# Editing a minibinder against a CdiI immunity protein

The target is a CdiI immunity protein domain-containing protein from Nocardioides, possibly a single domain of it. Its binding site spans helices and loops, with nonpolar side chains set among polar and charged ones.

Target sequence: METRALRHFMGAYLHQDFDLVGSVEDNLALFVRQSPALAAALSDEVADLLAHPFTDGELERLLDEMGCEASPPVGKTYRDWLTQIADRVRRTTA

Starting design, an 86-residue minibinder: PRRRYYRRRRRRRSRSEILESRLFRRAYDYYERVFLEALRENPGRSPEDIGDEIYREAARILGFDDRTSRMYILIFAFLLDEVESQ

This is the structural model for those sequences.
């Protein structure tokens, strides 16, 4: 399972100071502009990850290990949130 | 484990606090000059496009890993904000 683009987005964009750039969506847009080749791979990596039967707690721990300091909006699971991220990046890189 | 809970309780760092880091400040000052010169030489081009090109060139030449990328991502976000607030 390839996670290079996901690790870079989480670790370099969504780390402790991510909100100085802006929202998670602002960081994703910046990722797409700055690293388009990696960003183009992100939606497929997320789809592959979500094909595994990970619990939400396991997804949280995986993203935490990658350096993610952001979390899903209140009421959304990590699975919902990653789906939204993948959908947005797919639309942006189409 | 509640590691994410502890992290989300961390105080948000200000732009001023980050700019007081010696390493961050030196890189920021260098790329500010590079960015302003590029804007002056290319007055018809979008500051966003110029900033993105400088970032990508720096990342390619210097071979940024994820940690190094964090600093330069913020530098160019700050530089773009500063230029666009004028």
């Amino acid at each position: 399972m390839e996670t290079r683009a996901l690790r870079h987005f989480m670790g370099a964009y969504l780390h402790q100071d991510f909100d100085l750039v802006g929202s998670v969506e602002d960081n994703l847009a910046l990722f797409v502009r700055q690293s388009p080749a990696l960003a183009a791979a992100l939606s497929d990596e997320v789809a592959d990850l979500l094909a595994h039967p990970f619990t939400d707690g396991e997804l949280e721990r995986l993203l935490d290990e990658m350096g993610c300091e952001a979390s899903p909006p209140v009421g959304k699971t990590y699975r919902d949130w990653l789906t939204q991220i993948a959908d947005r990046v797919r639309r942006t890189t189409a | 484990p509640r590691r994410r809970y502890y992290r989300r309780r961390r105080r948000r760092r200000s732009r001023s606090e980050i700019l007081e880091s010696r390493l961050f400040r030196r890189a920021y000052d260098y790329y500010e000059r590079v960015f302003l010169e590029a804007l002056r030489e290319n007055p018809g081009r979008s500051p966003e496009d110029i900033g993105d090109e400088i970032y990508r060139e720096a990342a390619r030449i210097l071979g940024f890993d994820d940690r190094t990328s964090r600093m330069y991502i913020l530098i160019f976000a700050f530089l773009l904000d500063e230029v666009e607030s004028q």

Every structure and outcome here comes from computational prediction, and binding has not been measured.

At the start, binder helix 5 sets Ile73 against the target's Ala12 and Tyr13, Phe78 against its Leu20, and Arg70 against its Ala12 and His15. Binder helix 4 faces target Arg33 and Gln34, while arginines near the binder's N terminus reach target Gln16, Asp17, Asp19 and Glu60. Each variant edits the working design, the best binder so far, and is compared with it.

## 1. Y55S and R70Q

With Y55S in helix 4 and R70Q in helix 5, predicted affinity is far lower. In the working design, Tyr55 rests against target Gln34, and Arg70 hydrogen-bonds to the backbone of target Gly11. The shorter replacements may fail to reach these partners, but the variant has no reliable pose in which to check. The starting design is retained.

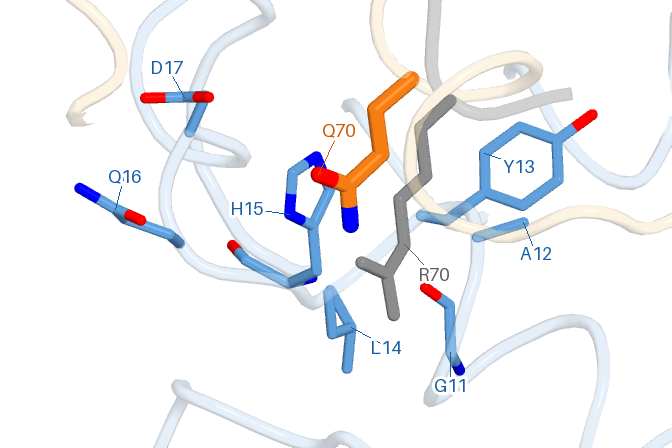
R70Q, overlaid on the earlier pose, with the old side chain gray, the new one orange and target residues including Gly11, Ala12 and His15 blue. The close-ups each come from a single predicted structure, whose polar contacts are dashed; some don't hold up in repeat predictions, and the text doesn't count them.

## 2. D52N and I73F

Pairing D52N with I73F lowers predicted affinity sharply. Asparagine removes the charge behind the salt bridge from binder Asp52 to target Arg33. Phenylalanine puts a large ring where binder Ile73 meets target Ala12 and Tyr13, and may crowd that surface. The binder's placement becomes uncertain, and neither edit is kept.

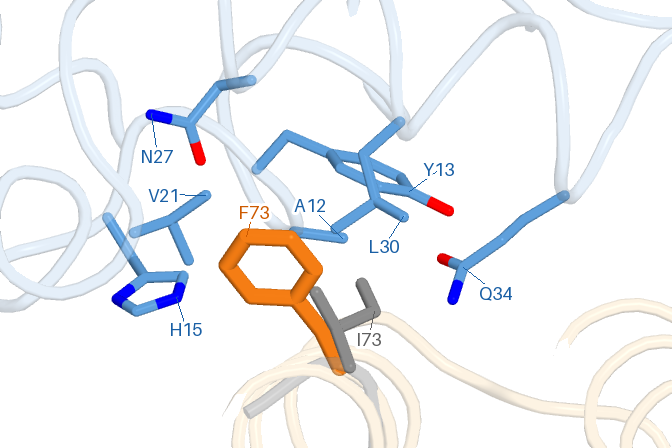
I73F, with target Ala12, Tyr13, Val21 and Leu30.

## 3. R4E and D52N

R4E and D52N leave predicted affinity about the same. In helix 1, the charge reversal removes the salt bridge to target Glu60. Binder Asn52 gives up target Arg33 and hydrogen-bonds to target Gln34 instead. Both salt bridges therefore seem dispensable, though the new bond may compensate, and I73F becomes the likelier cause of the loss in variant 2. The working design is unchanged.

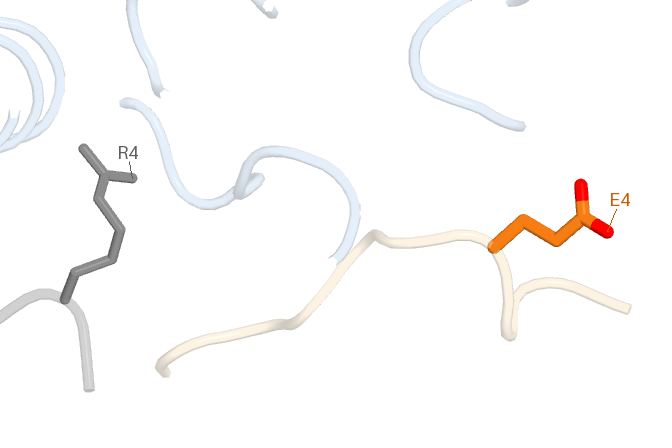
R4E, with the old binder overlaid on the new pose and no target residue near enough to draw.

## 4. E48S, L74M and A77L

Predicted affinity is much lower with E48S, L74M and A77L. Serine cannot preserve the salt bridge from Glu48, in binder helix 4, to target Arg33. In helix 5, Leu74 and Ala77 both graze target Val21, and longer side chains may not fit there. No dependable pose emerges to separate these explanations, and the edits are dropped.

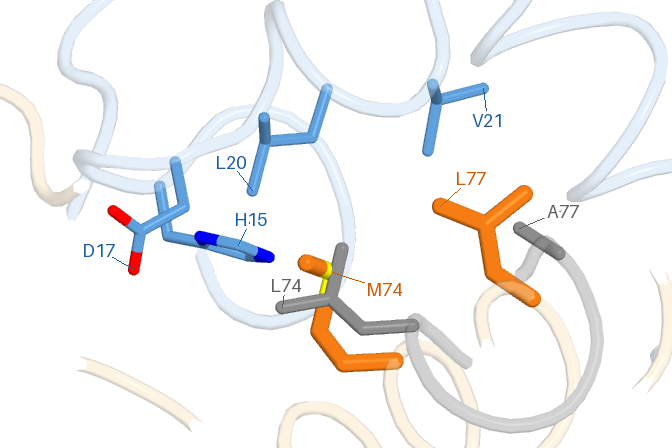
L74M and A77L, with target His15, Asp17, Leu20 and Val21.

## 5. R12K, Y55F and F76L

The combination of R12K, Y55F and F76L gives far lower predicted affinity. Beforehand, binder loop residue Arg12 lies against target Asp19, while binder Tyr55 and, more faintly, Phe76 touch target Gln34. The edits keep the positive charge, the aromatic ring and the nonpolar character, respectively, yet the binder has no clear placement. Exact shape may matter for at least one of them. None is retained.

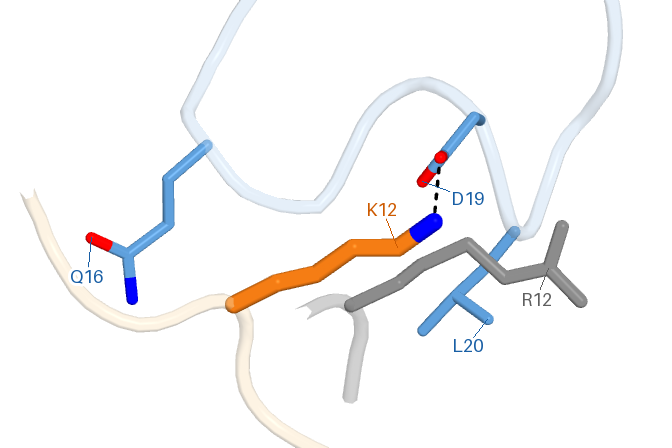
R12K, with target Gln16, Asp19 and Leu20.

## 6. R4Y, F78K and L80E

R4Y, F78K and L80E together lower predicted affinity greatly. The bound arrangement is unresolved, but variant 3 suggests that binder Arg4 can spare its bridge to target Glu60. Suspicion thus falls on helix 5, where charges replace Phe78, which covers target Leu20, and Leu80, which skims target Arg33. A lysine is generally a poor partner for leucine. The variant is discarded.

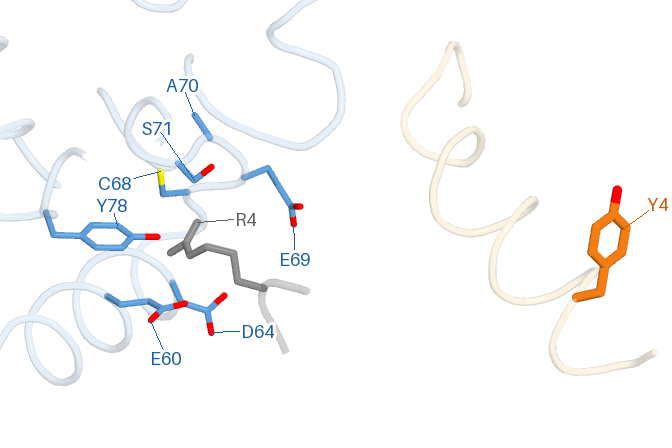
R4Y, overlaid on the earlier pose, with target Glu60, Asp64 and Glu69.

## 7. R10K, R12K and Y55K

With R10K, R12K and Y55K, predicted affinity is far lower. Binder Arg10 originally hydrogen-bonds to target Gln16, and Arg12 meets target Asp19; lysine keeps their charge but lacks their flat guanidinium group. Binder Lys55 might also be repelled by target Arg33, next to the tyrosine's former partner. These ideas remain inferences without a trustworthy pose, and the edits are set aside.

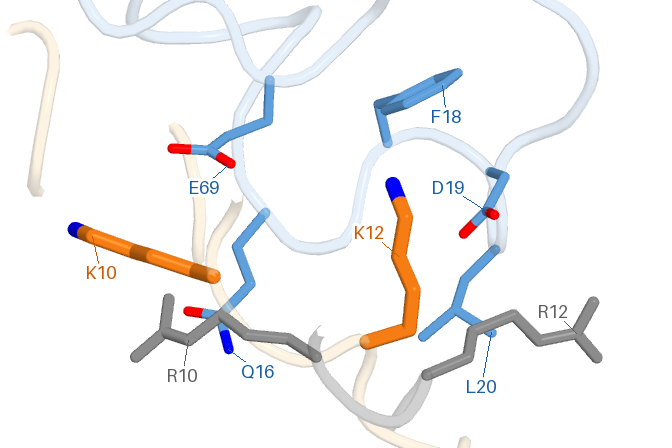
R12K and R10K, with target Gln16, Asp19 and Glu69.

## 8. Y55Q, I73L and F78I

A variant carrying Y55Q, I73L and F78I has much lower predicted affinity. It loses the rings that lie against target Gln34 and Leu20, and moves the branch point of the side chain facing target Ala12 and Tyr13. Its position on the target is uncertain. Nonpolar character alone may be insufficient in helix 5, although Y55Q could equally explain the result. The working design stands.

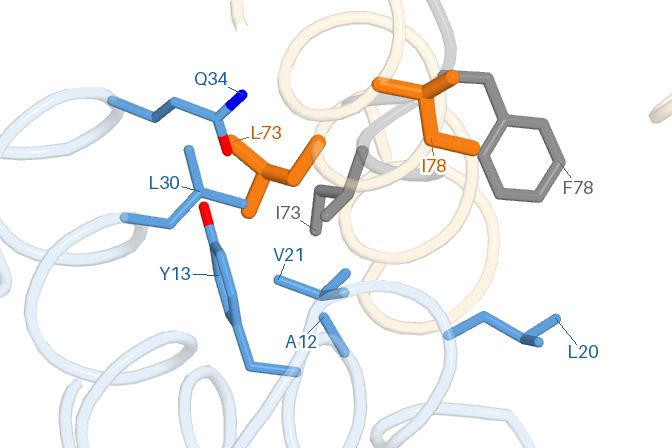
I73L and F78I, overlaid on the earlier pose, with target Ala12, Tyr13, Leu20 and Val21.

## 9. R12Q and I73Q

Predicted affinity falls steeply with R12Q and I73Q. One glutamine removes a positive charge beside target Asp19. The other brings a polar amide to target Ala12 and Tyr13, where burial without a hydrogen-bond partner would be costly. Either could account for the lack of a settled pose, and both are left behind.

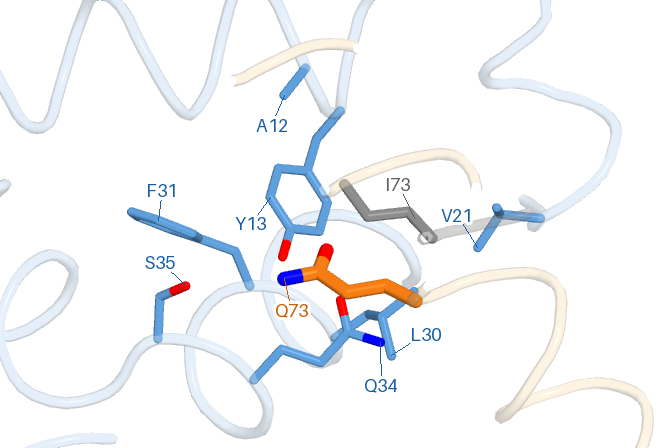
I73Q, overlaid on the earlier pose, with target Ala12, Tyr13 and Leu30.

## 10. R13K and L80N

R13K with L80N makes predicted affinity far lower. Binder loop residue Arg13 forms a salt bridge with target Asp17, which lysine could in principle maintain, and binder Leu80 only brushes target Arg33. These contacts do not readily explain so large a loss, and no reliable new pose is available. Asparagine's weak tendency to form helices may contribute. Neither edit goes forward.

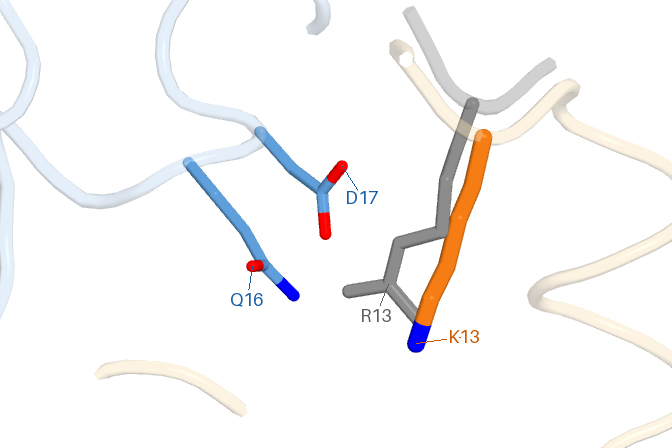
R13K, with target Gln16 and Asp17.

## 11. R7N, S69G and R70I

After R7N, S69G and R70I, predicted affinity is much lower. The first two edits affect marginal contacts, from binder Arg7 to target Glu69 and from binder Ser69 to target His8 and Ala12. Isoleucine, however, cannot reproduce the side-chain hydrogen bond from binder Arg70 to target Gly11, and glycine may loosen helix 5. The variant cannot be placed with confidence and is dropped.

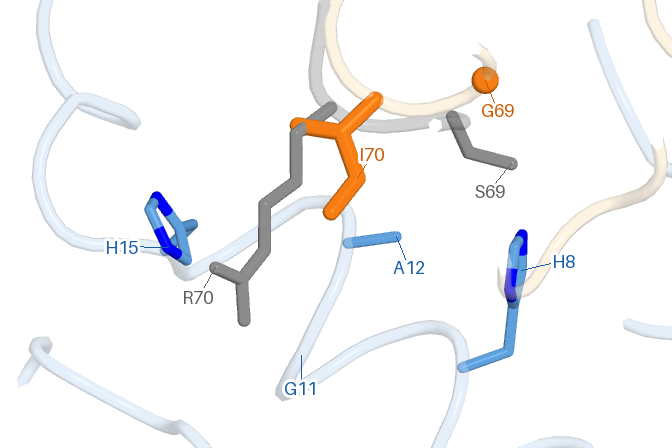
R70I and S69G, with target His8, Gly11, Ala12 and His15.

## 12. R10Q, R12K and I18T

Combining R10Q, R12K and I18T lowers predicted affinity by a wide margin. All face one stretch of the target: the arginines meet its Gln16 and Asp19, and Ile18, in binder helix 2, meets its Asp17 and Leu20. Less positive charge and less nonpolar surface may suit this stretch poorly, though the new contacts are unresolved. The edits are not kept.

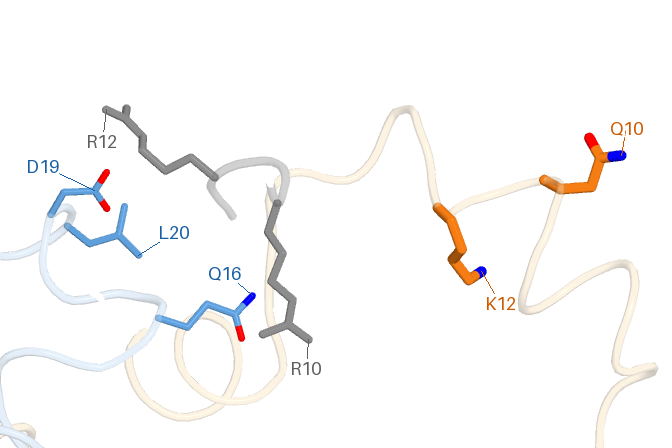
R12K and R10Q, overlaid on the earlier pose, with target Gln16, Asp19 and Leu20.

## 13. R4K, R7E and L80R

Predicted affinity is lower with R4K, R7E and L80R. In helix 1, positions 4 and 7 lose their contacts with target Glu60 and Glu69 and find no lasting replacements. Binder position 80 trades a faint contact with target Arg33 for one with target Val21, and unedited Arg12 leaves target Asp19. Repulsion between binder Glu7 and the acidic target surface is one plausible cause. The working design stays.

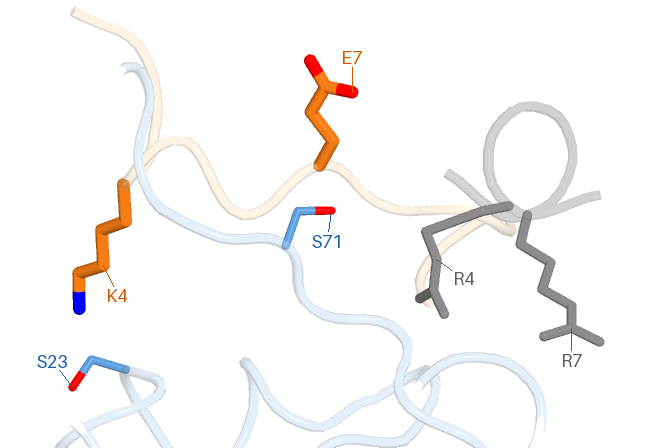
R4K and R7E, with the old binder overlaid on the new pose and target Ser23 and Ser71.

## 14. R10M and Y55V

R10M and Y55V yield lower predicted affinity. Binder Met10 still touches target Gln16 but loses the hydrogen bond, while Val55 maintains contact with target Gln34. Elsewhere, binder Asp52 gains a hydrogen bond to target Gln34, and binder Asp66 settles against target Gly11. These gains apparently do not repay the lost bond or the missing ring, and the variant is set aside.

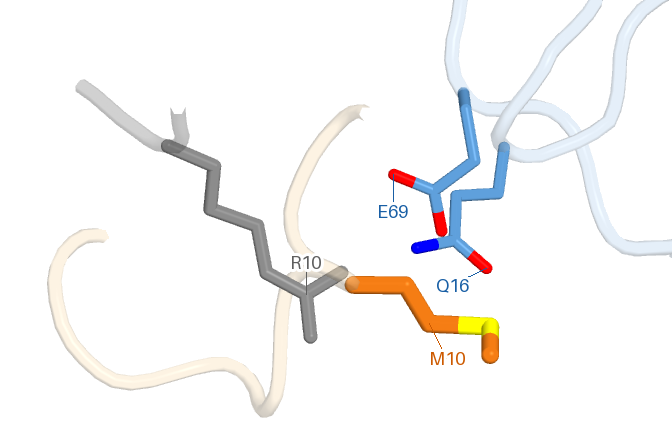
R10M, with the old binder overlaid on the new pose and target Gln16 and Glu69.

## 15. R4K, I18L and Y55R

For R4K, I18L and Y55R, predicted affinity is far lower. The first two preserve a positive charge near target Glu60 and a nonpolar group near target Leu20. Y55R is the larger chemical change and, like Y55K, may bring repulsion from target Arg33, although the pose is too uncertain to tell. The starting design remains the working design.

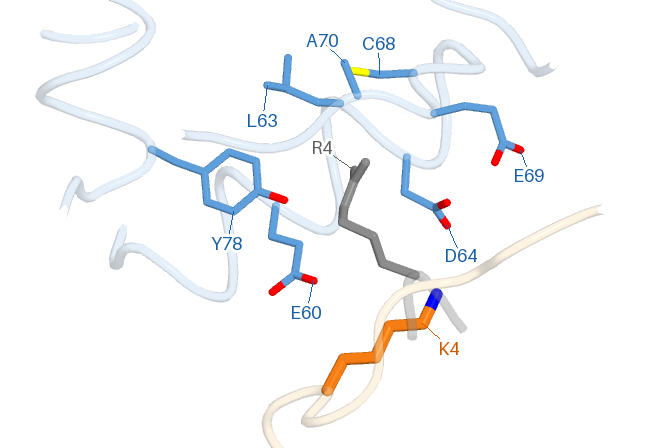
R4K, overlaid on the earlier pose, with target Glu60, Leu63 and Asp64.

## 16. R70H and D81Q

With R70H and D81Q, both in helix 5, predicted affinity is higher. Binder His70 still lies against target Ala12 and His15, but hydrogen-bonds to the target backbone at Ala12 and Gln16 instead of Gly11. Binder Gln81 bonds to the backbone of target Leu20, whereas aspartate has no consistent partner. The pose shifts, and binder Arg12 loses its packing against target Asp19.

Histidine's compact ring can both donate and accept hydrogen bonds, and glutamine adds reach and a donor that aspartate lacks. Either or both may explain the gain. This variant becomes the working design.

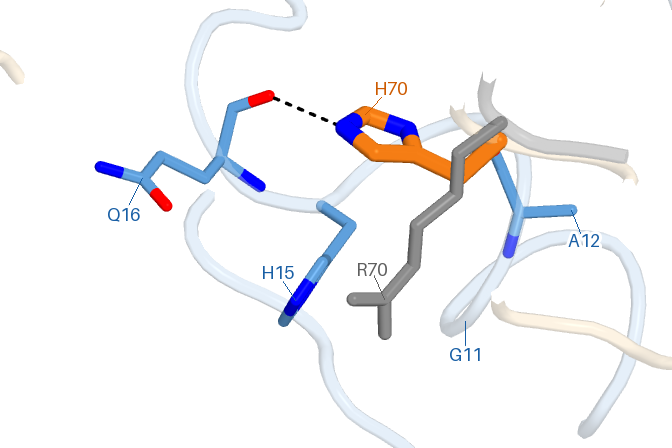
R70H, with target Gly11, Ala12, His15 and Gln16.

## 17. G51L and H70R

G51L and H70R lower predicted affinity. Position 51 in binder helix 4 has no persistent target contact before or after. The restored Arg70 returns to the backbone of target Gly11, and the pose shifts: binder Glu48 gains a backbone hydrogen bond with target Arg33, while binder Arg56 stops leaning on target Gln34. Since binder Gln81 is still present, histidine seems to contribute in its own right, though G51L could act indirectly. The working design keeps Gly51 and His70.

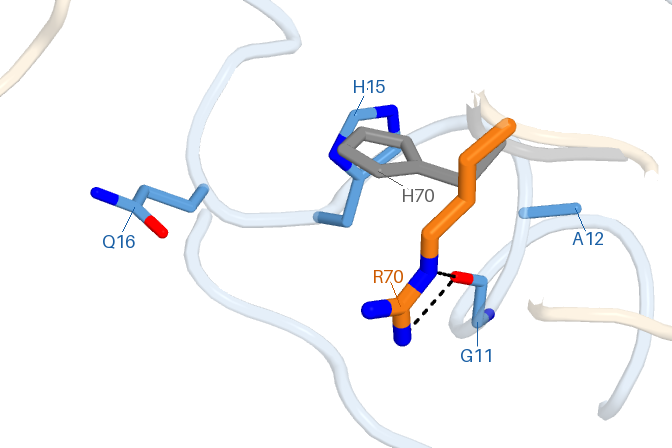
H70R, with target Gly11, Ala12, His15 and Gln16.

## 18. R9I, R11K and S69A

Predicted affinity is higher after R9I, R11K and S69A. In the binder loop, position 9 still has no regular partner, and position 11 moves its light contact from target Asp17 to Gln16. Binder Ala69 grazes target His8 and Ala12, just as serine does. The contacts do not explain the gain, although alanine may steady helix 5, in contrast to the glycine of variant 11. All three edits are carried forward.

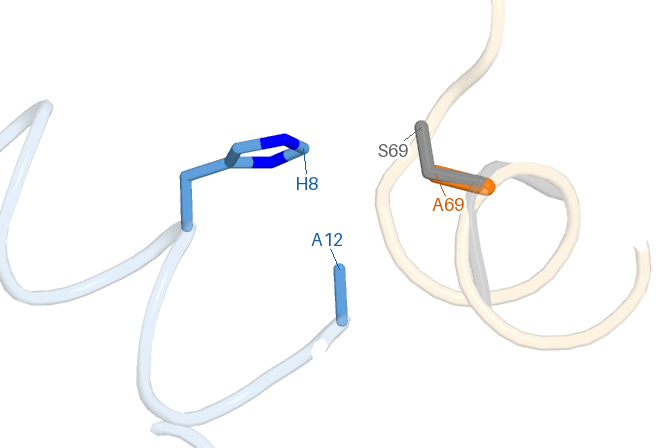
S69A, with target His8 and Ala12.

## 19. I18L, R56Q and L80V

I18L, R56Q and L80V give higher predicted affinity. In helix 4, Gln56 keeps arginine's hydrogen bond to the backbone of target Arg33 and also bonds to that of target Gln34. Binder Leu18 touches target Asp17 more lightly than isoleucine does, and position 80 makes no sustained contact either way. Binder Asp52 gains a hydrogen bond to target Gln34, while binder Glu48 and Ala77 lose packing against target Arg33 and Val21, respectively.

A neutral amide may sit more comfortably than a cation beside target Arg33, but no variant isolates R56Q. All three edits enter the working design.

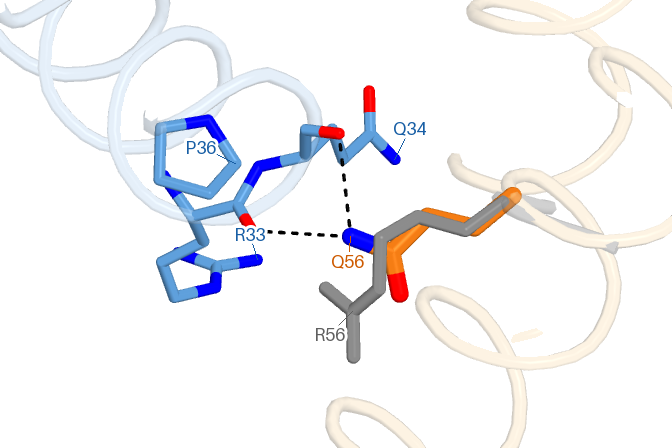
R56Q, with target Arg33, Gln34 and Pro36.

## The final design

Variant 19 is the best overall, with far higher predicted affinity than the start and a confidently modelled interface. It carries R9I, R11K, I18L, R56Q, S69A, R70H, L80V and D81Q.

Final sequence: PRRRYYRRIRKRRSRSELLESRLFRRAYDYYERVFLEALRENPGRSPEDIGDEIYQEAARILGFDDRTAHMYILIFAFLVQEVESQ

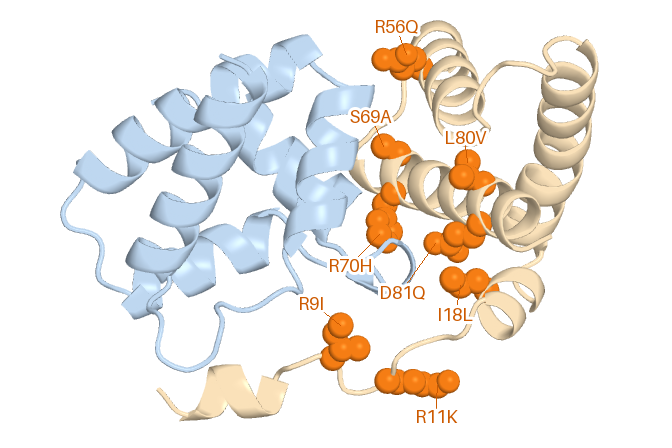
The whole final complex, with the target pale blue, the binder pale orange and side chains that differ from the start as orange spheres.

## What this target wants from a binder

Because every variant combines edits, preferences at single positions are inferences. In binder helix 5, the predictions favor nonpolar packing accompanied by hydrogen bonds to the target backbone. Branched Ile73 fits target Ala12 and Tyr13, and aromatic Phe78 covers target Leu20. Binder His70 and Gln81 supply backbone bonds, with a small, helix-forming alanine at position 69. Binder Asp66 and Arg67, never edited, hydrogen-bond to target His8 and His15, respectively.

In helix 4, the favored arrangement has acidic Glu48 and Asp52 facing target Arg33, although asparagine appears tolerable at 52, with the ring of Tyr55 and the amide of Gln56 against target Gln34. Nearer the N terminus, binder Arg7, Arg12 and Arg13 form salt bridges with target Asp64, Asp19 and Asp17, respectively, whereas binder Arg4 seems expendable.

The predictions argue against replacing binder Tyr55, Ile73, Phe78 or the arginines at 7, 10, 12 and 13: every variant that does so has lower predicted affinity, even when the substitute is chemically similar. They also disfavor the combinations that put glycine at binder position 69, glutamine or isoleucine at 70, or a polar or charged side chain at 80.